The target is the late promoter transcription accessory protein from Caudoviricetes, or possibly one domain of it: MILKQLVEISSTLQCSLFEAASIYCEEHDLEQEAFVQILDKHVLDQIRNSAVQDRKVRKCIQEPTATLF

The starting binder is a nanobody of 122 residues: AVQLQASGGGFVQPGGSLRLSCAASGFLASLGYMNWFRQAPGKEREFVSEIRLRKGTTYYADSVKGRFTISRDNSKNTVYLQMNSLRAEDTATYYCAKIYRLYSSDSPYTYWGQGTQVTVSS

Predicted starting complex, target first:
Amino acid sequence: MILKQLVEISSTLQCSLFEAASIYCEEHDLEQEAFVQILDKHVLDQIRNSAVQDRKVRKCIQEPTATLF
Amino acid sequence: AVQLQASGGGFVQPGGSLRLSCAASGFLASLGYMNWFRQAPGKEREFVSEIRLRKGTTYYADSVKGRFTISRDNSKNTVYLQMNSLRAEDTATYYCAKIYRLYSSDSPYTYWGQGTQVTVSS
């Protein structure tokens, strides 16, 4: 089951679900379009939510913004 | 967590051989890439060899081609570096690293093992 594998990657490497999906794709030589086709909608939604959260974190880290970060 | 145990270092005369081992434990041990790096005192850590664990594809630094062979035993989650025709310049601390590459990013997740000392001296 793909979600179980993604969760195992995420917990083992301490990475987001989106990053786990990216690692999974690299390991299986999958393009993103092909990967999306094999996912349940629920799993796809979880990955998309993770990607949104990752972009928020990356934006804060990459910009020389508030010293509170 | 990903844990790596490197072993097999020692003292050897020029022209001799050693075999290094790197055992991985934990989930995902069969995925990713296993690399060997080395670092001599006062020098930058340098790439030695790489194997893609799922496919078995190998790559070597030019300085070690023909003398070193990387191999794997996926049933033991262990990678080996057979070092033949050793030279004084091969003296270094050797490190194994487990690398998980991301399709979406150029920033891989890299996990380092403890080093093992290789000393080549007459």
């Amino acid at each position: 089951m793909i979600l179980k594998q993604l969760v195992e990657i995420s917990s083992t490497l301490q990475c987001s679900l989106f990053e786990a999906a990216s690692i999974y794709c690299e390991e299986h030589d999958l393009e993103q379009e092909a990967f999306v086709q094999i996912l349940d909608k629920h799993v796809l939604d979880q990955i998309r939510n993770s990607a949104v959260q990752d972009r928020k974190v990356r934006k804060c880290i990459q910009e020389p913004t508030a010293t509170l970060f | 967590a990903v844990q790596l145990q490197a072993s097999g270092g020692g003292f050897v005369q020029p022209g001799g051989s050693l075999r290094l081992s790197c055992a991985a434990s934990g989930f995902l041990a069969s995925l990713g890439y296993m690399n060997w790096f080395r670092q001599a005192p006062g020098k930058e850590r340098e790439f030695v060899s790489e194997i893609r664990l799922r496919k078995g594809t190998t790559y070597y630094a030019d300085s070690v081609k023909g003398r070193f062979t990387i191999s794997r035993d996926n049933s033991k989650n262990t990678v080996y570096l057979q070092m033949n025709s050793l030279r004084a310049e091969d003296t270094a601390t050797y490190y194994c690293a487990k690398i998980y590459r991301l399709y979406s990013s150029d920033s891989p997740y890299t996990y380092w093992g403890q080093g093992t000392q290789v000393t080549v001296s007459s």

The site is largely helical, with a hydrophobic patch formed by target I9, L13 and I23 and an acidic stretch that includes target E26, E27 and D29. All three binding loops of the nanobody, CDR1 to CDR3, reach the target. Numbering is sequential along each chain and follows no antibody scheme.

Every structure and every effect of an edit is computed, not measured. Each mutant is made from, and compared with, the current lead, which at first is the starting binder.

## Mutant 1: position 52

Problem: Is predicted binding to the target lower or higher after R52->N?

Solution: Lower. In CDR2, R52 forms a salt bridge with target D29 and a hydrogen bond to the backbone of target E26. The mutant cannot be placed reliably, but a short, neutral asparagine probably lacks both the reach and the charge for this job.

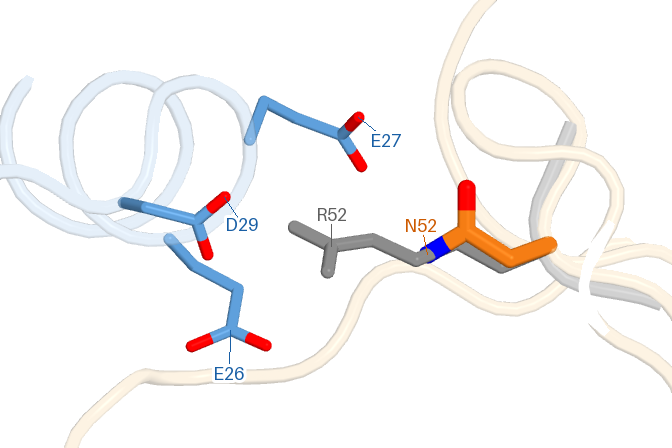
R52->N laid onto the lead's pose near target E26, E27 and D29, with the old side chain gray, the new one orange and target residues blue. These views use one predicted model apiece and draw its polar contacts as dashes; only those that persist from model to model count as bonds in the text.

## Mutant 2: position 101

Problem: Might you tell me whether R101->V makes this a weaker predicted binder?

Solution: Yes, a weaker one. R101 in CDR3 rests against target E26, while the valine mutant has no dependable pose. Although the arginine shows no salt bridge, its length and positive charge may suit this acidic neighbour.

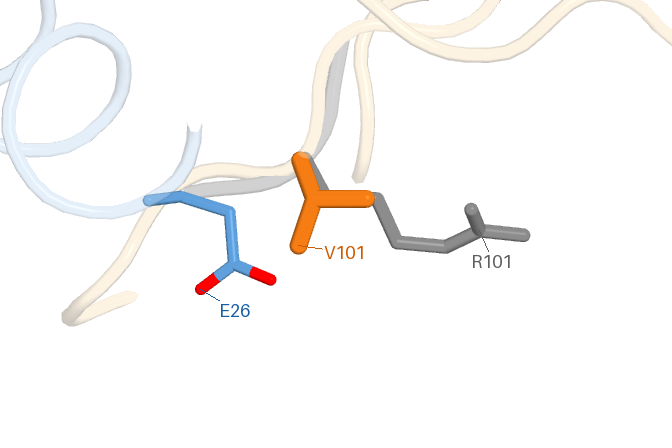
R101->V beside target E26.

## Mutant 3: positions 101, 102 and 104

Problem: Which predicted bin takes R101->Y, L102->N and S104->Y together: stronger binder, weaker binder or no change?

Solution: Weaker binder. In the lead's CDR3, R101 meets target E26, L102 lies against target E19, S22 and I23, and S104 touches target F18 and hydrogen-bonds to target S22. The new contacts are uncertain, and the loss cannot be assigned to any one edit.

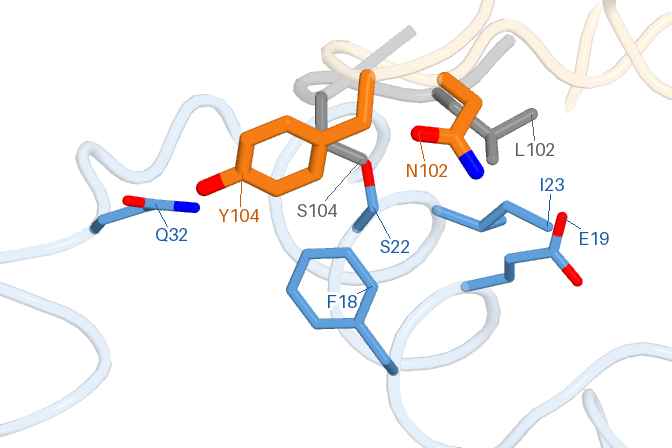
S104->Y and L102->N laid onto the lead's pose, with target F18, E19, S22, I23 and Q32.

## Mutant 4: position 101

Problem: Does modelled binding go down or up after R101->F?

Solution: Down. Phenylalanine is larger than valine, yet it too leaves the binder without a trustworthy placement. Bulk alone apparently cannot replace arginine beside target E26, which supports a role for charge.

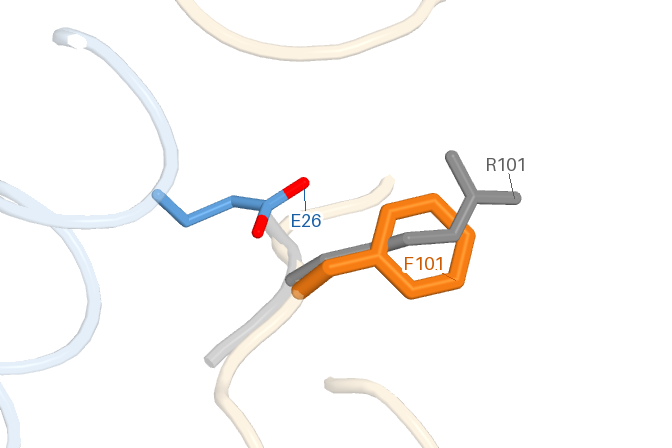
R101->F laid onto the lead's pose, next to target E26.

## Mutant 5: position 102

Problem: I wonder, is L102->G expected to weaken the binder?

Solution: Not weaker, just about equivalent in the prediction, so the lead keeps its leucine. L102 sits against target E19, S22 and I23, whereas glycine only grazes target S22, I23 and E26.

Nearby, binder Y109 gains contact with target I23. Binder R101 loses target E26, binder Y103 loses its backbone-to-backbone hydrogen bond with target S22, and binder Y111 loses its bond to the backbone of target L13. These shifts do not readily explain an even result.

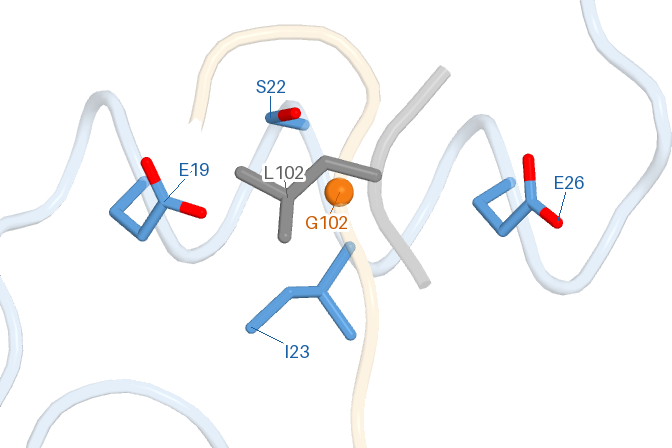
L102->G among target E19, S22, I23 and E26.

## Mutant 6: position 54

Problem: Where does the prediction sort R54->T: stronger binder, weaker binder or no change?

Solution: Weaker binder. R54 in CDR2 pairs with the charge of target D29 and hydrogen-bonds to the backbone of target E27. With threonine, no convincing arrangement emerges. As at position 52, the acidic stretch seems to favor a long, basic side chain.

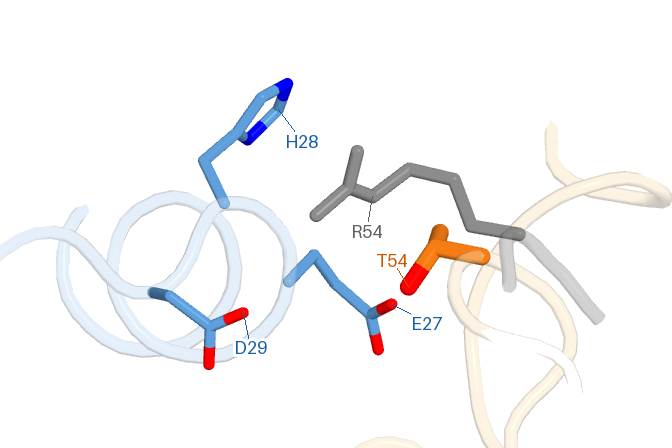
R54->T with target E27, H28 and D29.

## Mutant 7: positions 52, 102 and 103

Problem: Is computed binding lower or higher after R52->F, L102->K and Y103->F?

Solution: Lower, and the mutant's position is unresolved. Phenylalanine cannot reproduce the salt bridge from binder R52 to target D29, and lysine brings a charge where leucine touches target I23. Binder Y103, which lies against target S22 and Q32, loses its hydroxyl. Losing R52 is a plausible cause, given mutant 1, but the effects are not separated.

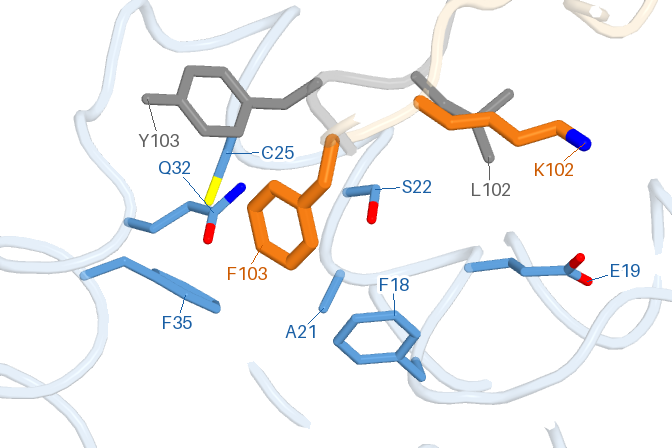
Y103->F and L102->K with target F18, E19, A21, S22, C25, Q32 and F35.

## Mutant 8: positions 28, 33 and 103

Problem: Could you say whether L28->F, Y33->Q and Y103->I make a weaker binder in the model?

Solution: Yes, weaker. In CDR1, L28 nestles against target I9, T12 and L13, and Y33 hydrogen-bonds to target E26. In CDR3, Y103 holds target S22 through its backbone. Side chains change shape at all these places, and without a reliable pose none can be singled out.

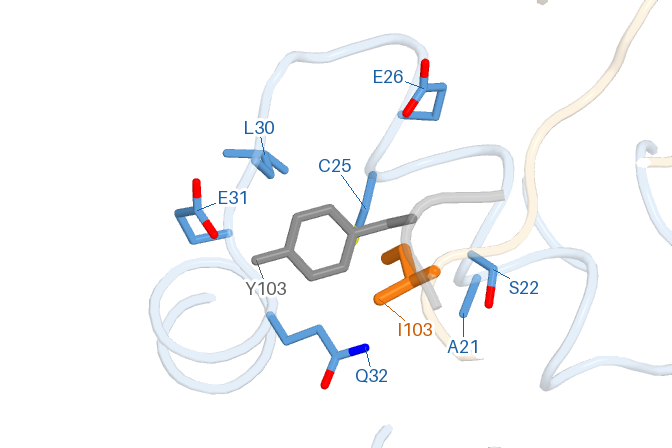
Y103->I with target A21, S22, C25, E26, L30, E31 and Q32.

## Mutant 9: position 101

Problem: Stronger binder, weaker binder or no change: which is predicted for R101->T?

Solution: Weaker binder. Threonine offers a hydroxyl in place of the arginine beside target E26, but gives no credible complex. Small hydrophobic, aromatic and small polar replacements now all fall short, suggesting that arginine's charge, its flexible reach or both are what matter.

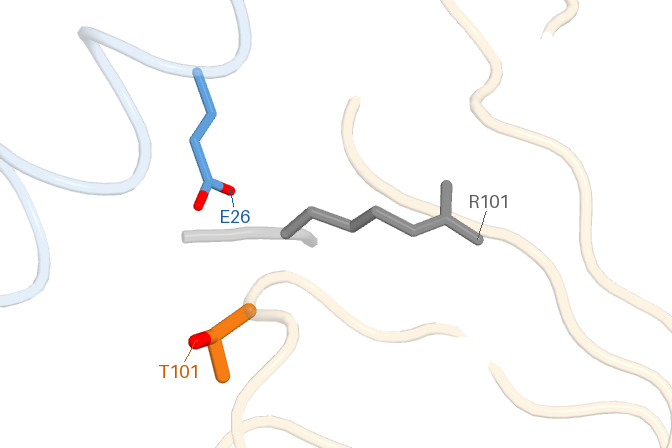
R101->T next to target E26.

## Mutant 10: position 102

Problem: Is expected binding lower or higher after L102->W?

Solution: Lower. Leucine fits against target E19, S22 and I23, while the tryptophan mutant cannot be seated with confidence. Since glycine is tolerated here, the likelier trouble is an oversized ring rather than the loss of leucine's contacts.

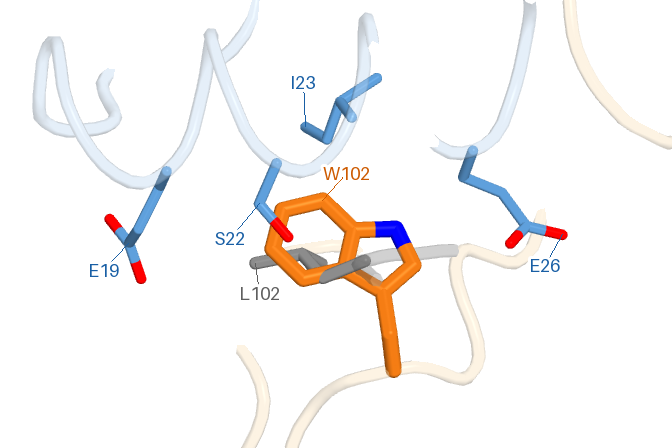
L102->W laid onto the lead's pose, with target E19, S22, I23 and E26.

## Mutant 11: position 55

Problem: Would you tell me whether K55->R weakens predicted binding?

Solution: Not weaker, just roughly equivalent, and the lead retains K55. Both lysine and arginine form a salt bridge from this CDR2 position to target D29, so either positive group appears to serve.

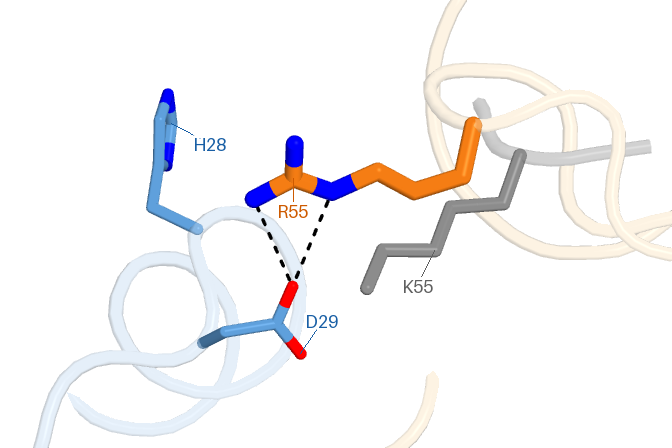
K55->R beside target H28 and D29.

## Mutant 12: position 104

Problem: Into which computed bin does S104->H fall: stronger binder, weaker binder or no change?

Solution: No change to speak of, so serine stays. Binder S104 touches target F18 and hydrogen-bonds to target S22, whereas histidine makes no lasting contact with the target. Those serine contacts seem to contribute little overall.

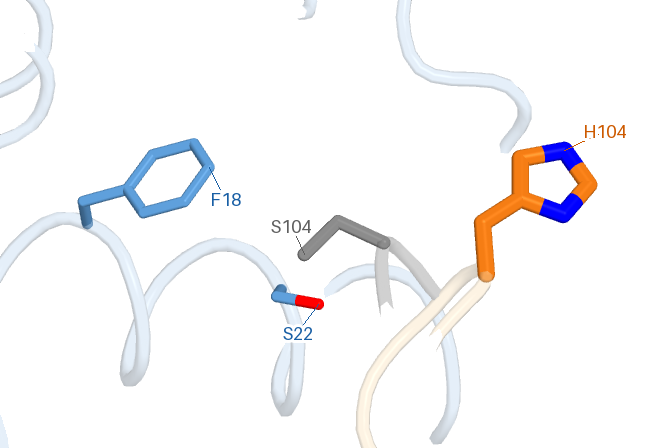
S104->H with target F18 and S22.

## Mutant 13: positions 31, 52 and 102

Problem: After L31->N, R52->N and L102->N, is modelled binding lower or higher?

Solution: Lower. Asparagines replace the CDR1 leucine lying against target E27, the arginine bridging to target D29 and the CDR3 leucine beside target I23. Their own contacts remain unclear. R52->N is unfavorable alone and may be explanation enough, so this says little about the other edits.

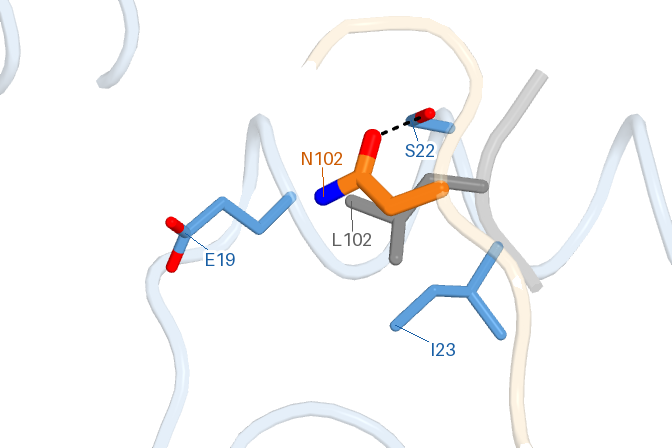
L102->N with target E19, S22 and I23.

## Mutant 14: position 103

Problem: I am curious whether Y103->P makes a weaker predicted binder. Does it?

Solution: Yes, it does. Binder Y103 hydrogen-bonds to target S22 through its backbone and leans on target S22 and Q32. Proline has no backbone amide hydrogen and restricts the loop's shape, so it may disrupt that bonding, though there is no firm pose to confirm this.

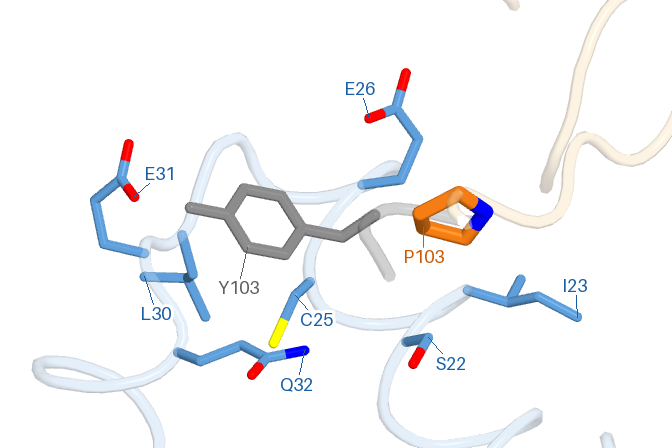
Y103->P with target S22, I23, C25, E26, L30, E31 and Q32.

## Mutant 15: position 103

Problem: How would you sort the prediction for Y103->R: stronger binder, weaker binder or no change?

Solution: Stronger binder, and this mutant becomes the current lead. Arginine keeps the backbone hydrogen bonds to target S22 and gives up tyrosine's contact with target Q32. It adds salt bridges to target E26 and E31, hydrogen-bonds to the backbones of target C25 and L30, and lies along target C25, E26 and D29.

The gain probably comes from extending a positive charge into the acidic stretch while preserving the loop's backbone attachment. Arginine's broad tip can donate hydrogen bonds to several partners at once.

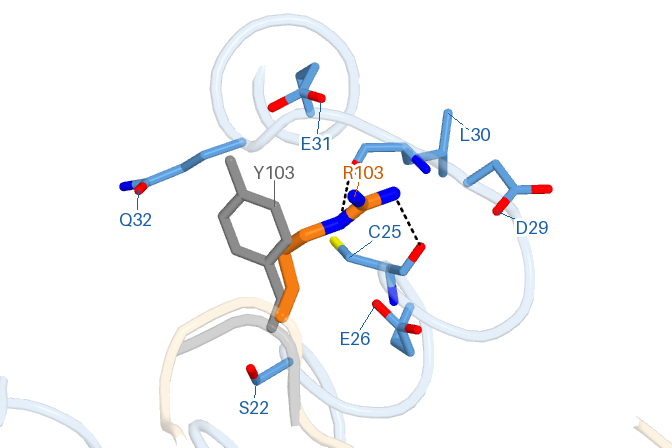
Y103->R with target S22, C25, E26, D29, L30, E31 and Q32.

## Mutant 16: position 27

Problem: With R103 in place, is predicted binding lower or higher after F27->D?

Solution: Higher, so D27 joins R103 in the current lead. In CDR1, phenylalanine only brushes target T12. Aspartate makes fuller contact with it, but also sits near the like charge of target E8, which would ordinarily be unfavorable. Removing a little-used hydrophobic ring might help, but the contacts do not clearly account for the gain.

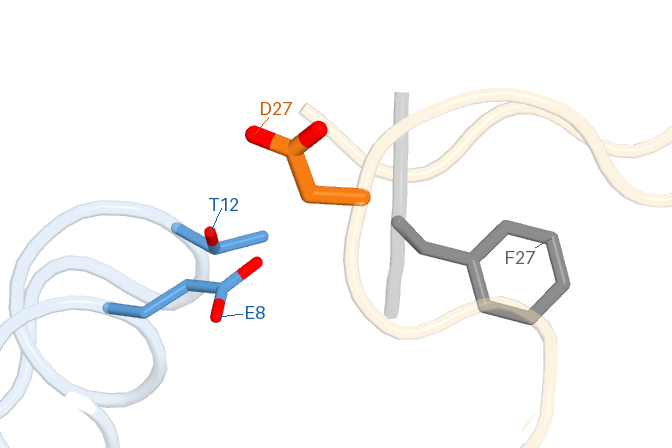
F27->D near target E8 and T12.

## Mutant 17: positions 33, 100 and 104

Problem: Might you tell me whether Y33->R, Y100->F and S104->G weaken computed binding?

Solution: Not weaker; predicted stronger, in fact, and all three edits are carried forward. At binder position 33, a hydrogen bond to target E26 becomes a salt bridge. Binder F100 covers target L13 and I23 as tyrosine does, so that contact needs no hydroxyl.

Binder G104 gives up serine's hydrogen bonds to target S22 and has no steady partner. Binder R103 also loses a backbone hydrogen bond to target S22 and its bond to the backbone of target C25. The new salt bridge is an appealing explanation, but no mutant isolates it.

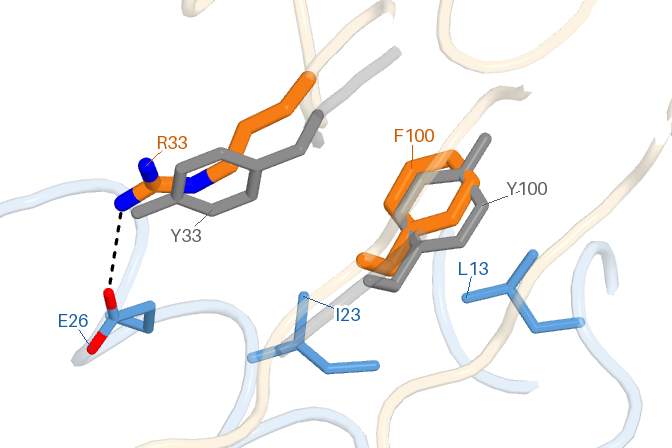
Y100->F and Y33->R with target L13, I23 and E26.

## The resulting design

The best design overall is mutant 17, which carries F27->D, Y33->R, Y100->F, Y103->R and S104->G: AVQLQASGGGFVQPGGSLRLSCAASGDLASLGRMNWFRQAPGKEREFVSEIRLRKGTTYYADSVKGRFTISRDNSKNTVYLQMNSLRAEDTATYYCAKIFRLRGSDSPYTYWGQGTQVTVSS

It ranks far above the starting binder in predicted binding, and its interface is modelled with confidence.

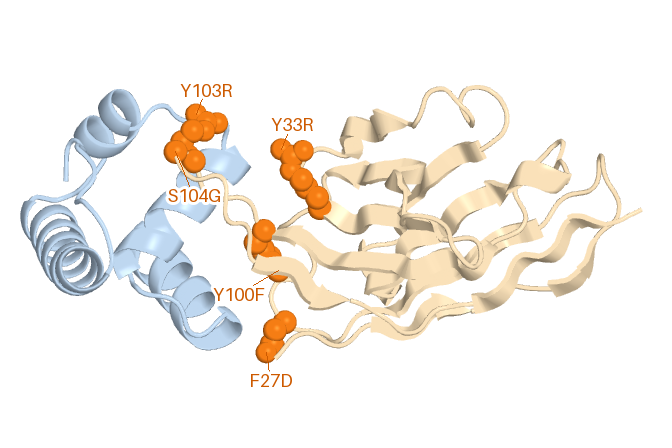
The whole final complex, with the target pale blue, the binder pale orange and side chains that differ from the start as orange spheres.

## What this target wants

The predictions favor long, positive side chains facing the target's acidic stretch. Binder R33, R101 and R103 gather at target E26, with R103 also reaching target E31 and bonding through its backbone to target S22. Binder R52 and K55 pair with target D29, while binder R54 holds the backbone of target E27. Position 55 accepts lysine or arginine.

Beside these charges, the favored design keeps hydrophobic cover: binder L28, L31, F100 and Y111 over the patch of target I9, L13 and I23, and binder Y109 against target C15 and E19. These roles rest on modelled contacts, since none is edited alone. Binder position 27 does better with aspartate than phenylalanine, 102 accepts leucine or glycine, and 104 appears to need no steady target contact.

The predictions argue against neutral replacements for binder R52, R54 or R101, a ring as large as tryptophan's at 102, and proline at 103.